An exposed β-strand edge poses a double chemical problem for a binder: its backbone needs hydrogen-bond partners, while the neighboring side chains, some greasy and some charged, each need suitable company. Such an edge, flanked by helices, forms the site on our target, a diguanylate cyclase domain-containing protein from Gammaproteobacteria.

Target sequence: AHDSLTGLPNRVTFNELLDQSIKLARRDQSKCAVLFIDLDRFKIINDSLGHAAGDLLLVETSRRLRACLAESDVVARFGGDEFVVILN

Starting minibinder, 79 residues: MSAPESRALERLRRRDPRYRLVASRSAGGGVELFMVVPEDVDPDEPGAEYEATLVLYDEGDDDVDNAIFLRATVVNLRF

In silico complex, binder last:
């Protein structure tokens, strides 16, 4: 249940991970944040530089998101230029 | 604030001068994430929902023009 382009969890897997994060945060009386993300100007990049360039941007965005977040945090791609992050 | 962070924030403020840096995060993977929000947002407010700009900067890159800018809607959950 992973996105084939980036290797990130897809929407289905994300929903399962979110449920788990909420249960843990509720149990521990802690907090988490959900970030609904899109790329600024993604359509312009696809239109001007082609879909291969757009795909490379999505892959690099995926790499950078994973690299700056902890193992307990979640990164997923829903499709297109949409990413979602859980910060625990 | 690092020089790349300052240049990125300056670029964002040319578009909207109300933005300010509220967070910076790195997990040792060579990439820094920082978050810029409108001045009237309290990112620590429980249950808050707000819009932010995220900047993903590769720490090994001297060229801030290689930063990736993301729009984000942030939803804080507290239990």
């Amino acid at each position: 249940a992973h996105d084939s382009l980036t290797g990130l969890p897809n929407r289905v897997t994300f929903n399962e991970l979110l449920d788990q994060s909420i249960k843990l945060a509720r149990r521990d009386q802690s907090k988490c944040a959900v970030l609904f993300i899109d790329l600024d100007r993604f359509k312009i990049i696809n239109d001007s530089l082609g879909h291969a360039a757009g795909d490379l941007l999505l892959v690099e965005t995926s790499r950078r998101l994973r690299a700056c977040l902890a193992e307990s945090d979640v990164v997923a791609r829903f499709g297109g230029d949409e990413f979602v992050v859980i910060l625990n | 604030m690092s020089a790349p962070e300052s240049r990125a924030l300056e670029r964002l403020r040319r578009r909207d001068p109300r933005y300010r840096l509220v967070a910076s995060r790195s997990a040792g993977g060579g990439v820094e994430l920082f978050m810029v929000v409108p001045e009237d947002v309290d990112p620590d407010e429980p249950g808050a929902e707000y819009e932010a700009t995220l900047v993903l900067y590769d720490e090994g890159d001297d060229d801030v023009d290689n930063a990736i800018f993301l729009r984000a809607t942030v939803v804080n959950l507290r239990f």

All structures and binding effects here are predictions, and none has been measured.

The binder's fourth strand pairs with the target's edge, with binder Arg71, Thr73 and Val75 hydrogen bonding to the backbone of target Asp38, Phe36 and Val34. Other binder side chains meet the target helix running from Leu57 to Cys68, and the binder's tail reaches a second helix around target Ile22. Each mutant is compared with the parent, the best design so far, which changes only when a mutant improves on it.

With L70I+N76D, predicted affinity falls. Binder Leu70 lies against target Ile37, Leu39 and Thr61; isoleucine, branching closer to the backbone, no longer reaches Thr61. Binder Arg71 also loses its packing against target Asp38. Position 76 only grazes the target either way, so poorer fit at 70 is a plausible cause, though the added charge may contribute.

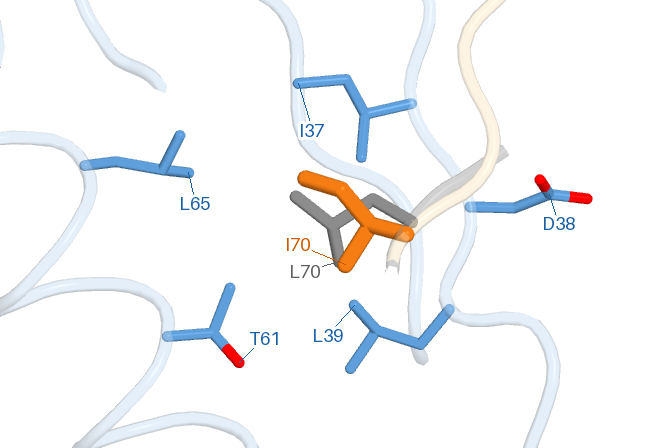
L70I near target Ile37, Leu39 and Thr61, with the old side chain gray, the new one orange and target residues blue. Each close-up shows one of several predicted models, with close polar atoms joined by dashes; the text counts only contacts that most of the models share.

R71F+V75F leaves predicted affinity about the same. Phe71 gives up arginine's salt bridge to target Asp38 and its packing against Asp38 and Asp40, while Phe75 rests on target Phe36 as valine does. Both keep their backbone hydrogen bonds, which may matter more here than the side chains.

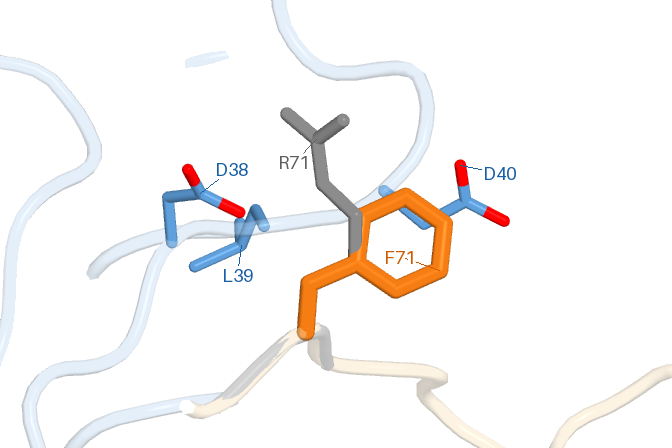
R71F beside target Asp38, Leu39 and Asp40.

L56E+F79Y is strongly disfavored by the calculation, which yields no reliable complex. In the parent, Leu56 nestles against target Arg64 and Leu65, and Phe79 against target Ile22, Ala25 and Arg26. Both mutations bring polar groups into nonpolar contacts, and either could be responsible.

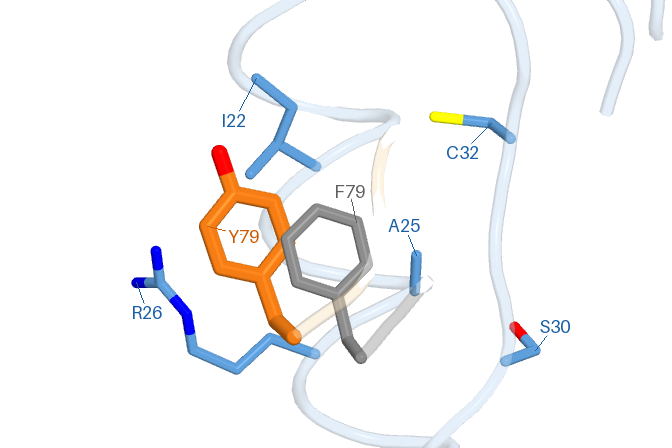
F79Y among target Ile22, Ala25 and Arg26.

For D58N+N76Q, the modelled interaction is essentially unchanged. Binder Asp58 forms a salt bridge with target Arg63 but sits near the like charge of Glu60. Neutral asparagine hydrogen bonds to Arg63, so lost attraction and relieved repulsion may cancel. Gln76 stays peripheral.

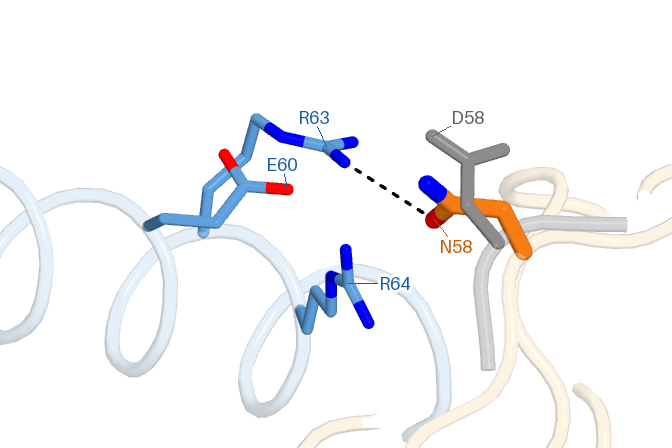
D58N near target Glu60, Arg63 and Arg64.

E32M+R71H makes little difference to predicted affinity. Binder position 32 only brushes target Cys68, before and after. His71 retains the backbone bond to target Asp38 without the salt bridge, again suggesting that this charge is dispensable.

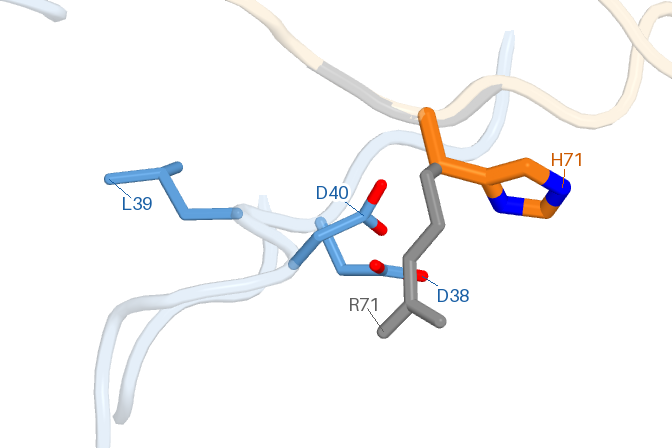
R71H alongside target Asp38, Leu39 and Asp40.

Predicted affinity also holds level with R15S+R71S. Position 15, in a binder helix, makes no lasting target contact. Ser71 keeps the strand pairing and hydrogen bonds to target Asp40, perhaps making up for the lost arginine contacts.

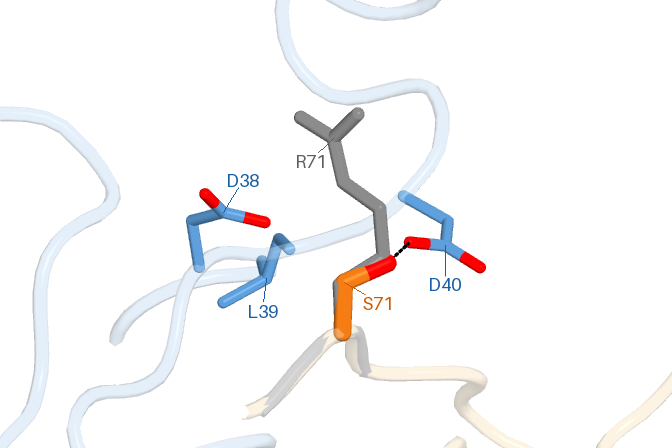
R71S next to target Asp38 and Asp40.

V31L+N66D is favored by the calculation and becomes the parent. On the binder's second strand, Leu31 keeps valine's contacts with target Arg64 and Cys68 but leaves Ala67. Asp66, in a loop, loses asparagine's hydrogen bond to Arg64. The gains appear elsewhere: binder Phe69 pairs with the backbone of target Asp40, binder Leu70 reaches target Leu65, and binder Ala27 shifts from target Leu69 to Ala67. A slight reseating that extends the strand pairing could explain the result, but neither mutation can be credited alone.

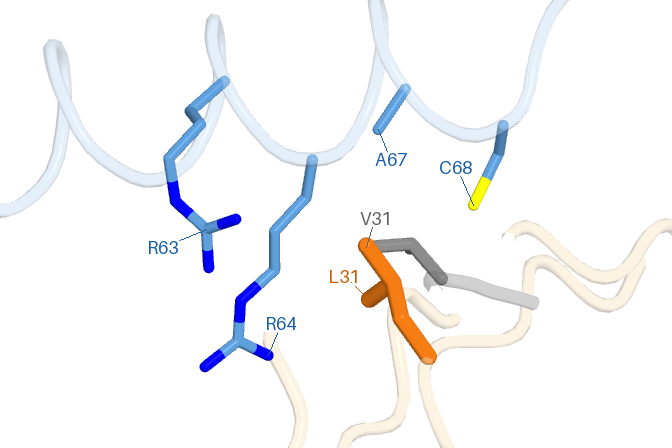
V31L against target Arg64, Ala67 and Cys68.

Predicted affinity drops sharply with R71Q+A72Q, and no dependable binding mode emerges. Since position 71 tolerates varied replacements in the earlier parent, suspicion falls on 72. The binder's small Ala72 sits just off target Phe36 and Ile37, where glutamine may crowd the paired strands.

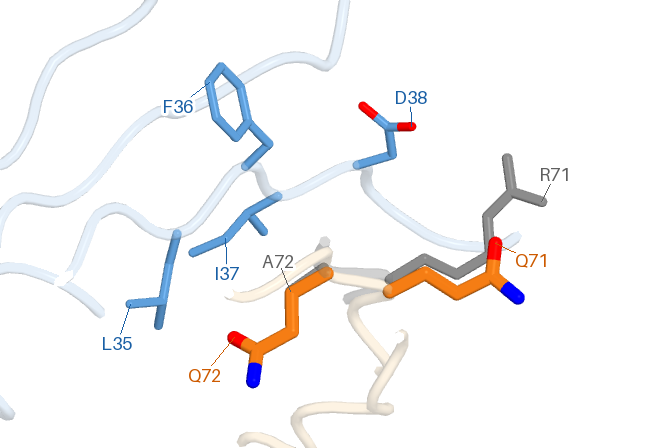
R71Q+A72Q along target Phe36, Ile37 and Asp38.

The modelled interaction gets much weaker with I68V+L70Y, leaving the binder's placement uncertain. Parent Ile68 lies along target Leu57, Glu60, Thr61 and Arg64, while Leu70 fits between the target's strand and helix. Valine may leave a gap, and tyrosine's rigid ring may overfill the neighboring space.

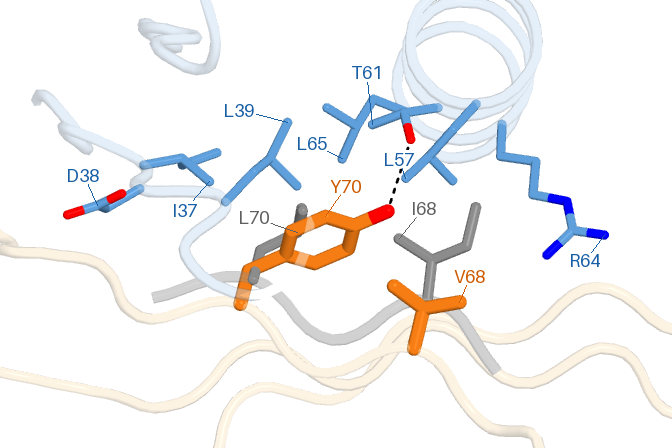
I68V+L70Y facing target Ile37, Leu39, Leu57 and Thr61.

L33K+V74A brings a large decrease in predicted affinity. Lys33 still touches target Cys68, but carries a charge to a nonpolar spot. Ala74 is too short to maintain valine's close contact with target Leu35. Both changes plausibly erode hydrophobic burial, and binder Ala27 and Phe79 lose some packing as well.

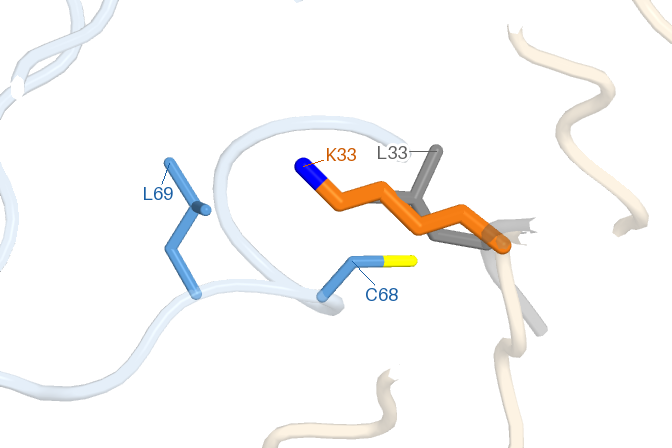
L33K near target Cys68 and Leu69.

The calculation heavily disfavors L56E+L77I and cannot settle on a complex. Parent Leu77 tucks against target Ile22, Cys32 and Val34, where a differently branched side chain may fit poorly. This is also the second failure containing Glu56, which suggests, without proving it, that a carboxylate is costly beside target Leu65.

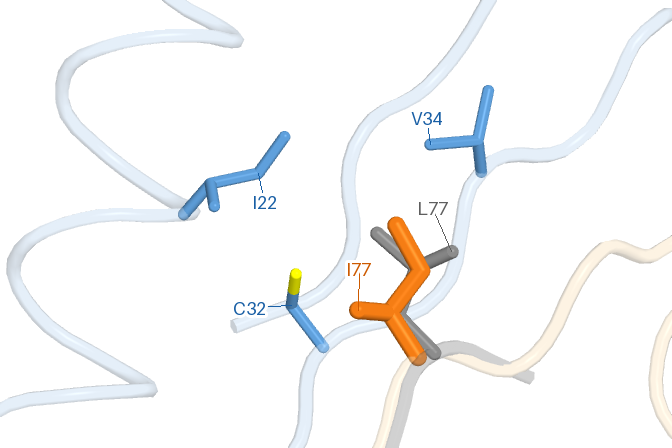
L77I among target Ile22, Cys32 and Val34.

With L56Y+L70M, predicted affinity falls steeply, and the docking becomes unreliable. Both parent leucines touch target Leu65. Tyrosine is bulkier and methionine more flexible, so this region may require a particular shape as well as hydrophobicity.

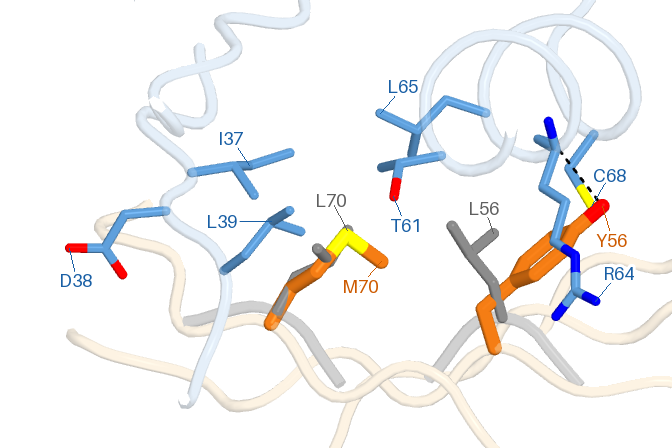
L56Y+L70M around target Ile37, Thr61, Arg64 and Leu65.

A27L+A67L makes the modelled interaction far weaker. Leu27, on the binder's first strand, adds target Leu69 to alanine's contacts with Ala67 and Cys68, while the binder's new Leu67 loses a faint contact with target Arg64. Binder Leu31 slips from target Cys68 to Ala67, binder Phe79 leaves target Cys32, and binder Asp66 gains a salt bridge to Arg64. These exchanges do not readily explain so large a loss.

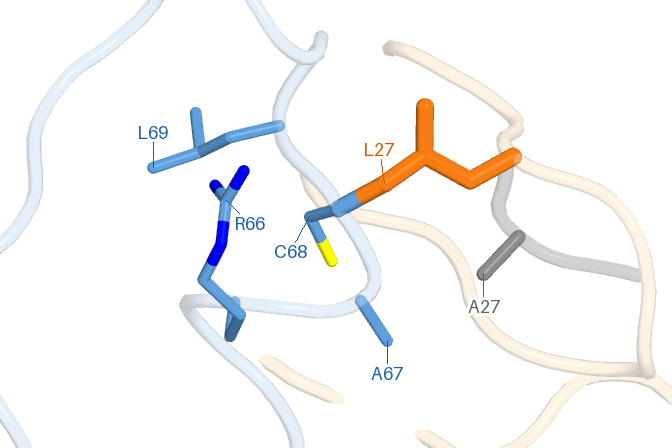
A27L beside target Ala67, Cys68 and Leu69.

Predicted affinity decreases greatly for L54R+R71I, with no trustworthy bound arrangement. Parent Leu54, on the third strand, contacts target Ile37, and arginine would bring a charge against that hydrocarbon. This seems a likelier cause than losing Arg71's salt bridge to target Asp38, although the two are not separated.

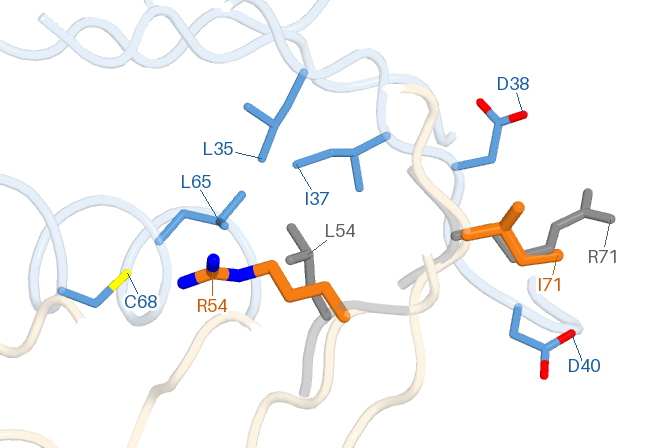
L54R+R71I near target Leu35, Ile37, Asp38 and Asp40.

Y57D+T73M is disfavored by the calculation. Asp57 loses tyrosine's glancing contact with target Arg64, Met73 preserves the backbone bond to target Phe36, and binder Leu70 withdraws from target Leu65. Both new residues are poorer strand formers, so the cost may arise within the binder's sheet.

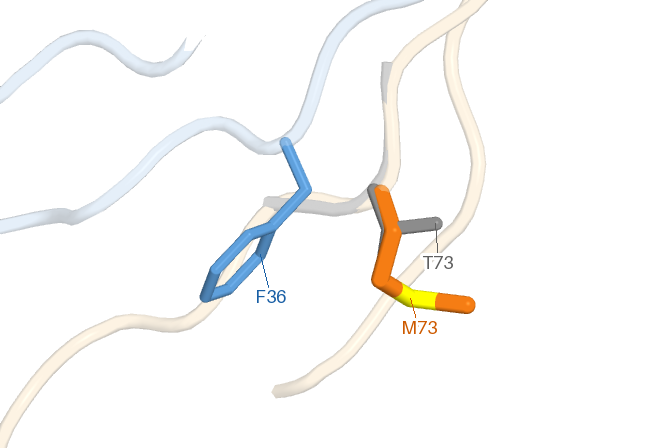
T73M next to target Phe36.

For E32L+F79H, predicted affinity decreases. Leu32 remains marginal to target Cys68. His79, however, abandons phenylalanine's seat among target Ile22, Ala25, Arg26 and Cys32 for the loop at Gln29, Ser30 and Lys31. The more polar ring probably suits that seat less well.

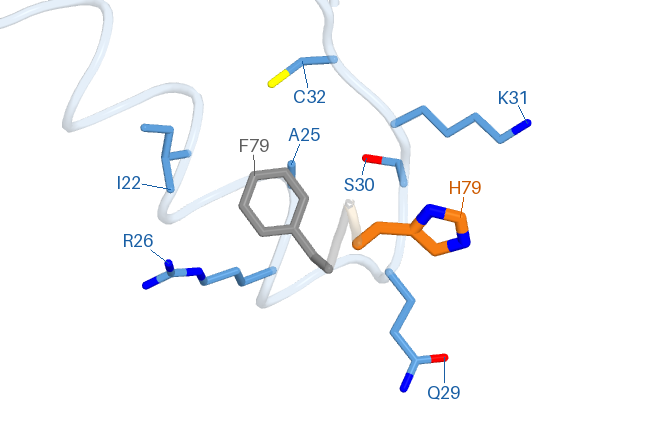
F79H with target Ile22, Ala25, Arg26 and the Gln29 to Cys32 stretch.

With R25Y+P38L, predicted affinity rises, and both mutations are kept. Tyr25 gives up arginine's salt bridge to target Asp73 but covers target Cys68 as well as Leu69, and binder Leu33 now reaches Leu69 too. Broader nonpolar contact may outweigh the lost ion pair. Binder position 38 stays clear of the target, though replacing proline could help its strand.

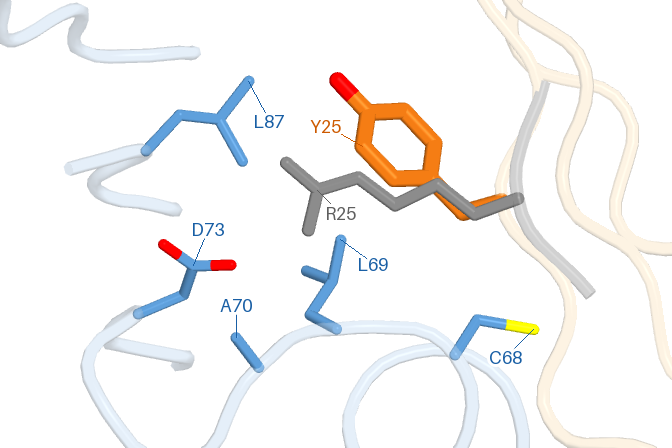
R25Y near target Cys68, Leu69 and Asp73.

The best design overall is therefore R25Y+V31L+P38L+N66D, which has a confidently modelled interface and higher predicted affinity than the start.

Final sequence: MSAPESRALERLRRRDPRYRLVASYSAGGGLELFMVVLEDVDPDEPGAEYEATLVLYDEGDDDVDDAIFLRATVVNLRF

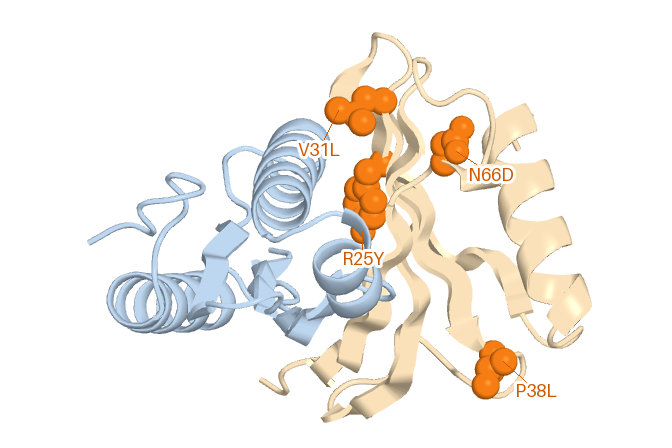
The final complex, with the target pale blue, the binder pale orange and side chains that differ from the start as orange spheres.

The predictions favor a binder that pairs its backbone with the target edge from Cys32 to Asp40, through binder positions 69, 71, 73, 75 and 77. The side chain at 71 can vary, and 75 accepts valine or phenylalanine. Nonpolar contacts appear more demanding: binder Leu54, Leu56, Ile68, Leu70 and Val74 cover target Leu35, Ile37, Leu39 and the adjoining helix. Target Cys68 and Leu69 are best served by the group of binder Tyr25, Ala27, Leu31 and Leu33, and the patch around target Ile22 by binder Leu77 and Phe79. The salt bridges from binder positions 25, 58 and 71 seem expendable.

Because the mutations come in pairs, individual preferences remain inferences. Within that limit, the calculations argue against charge at binder positions 33, 54 and 56, extra bulk at 27 and 72, shorter side chains at 68 and 74, any of the tested replacements for Leu70, and a more polar ring at 79.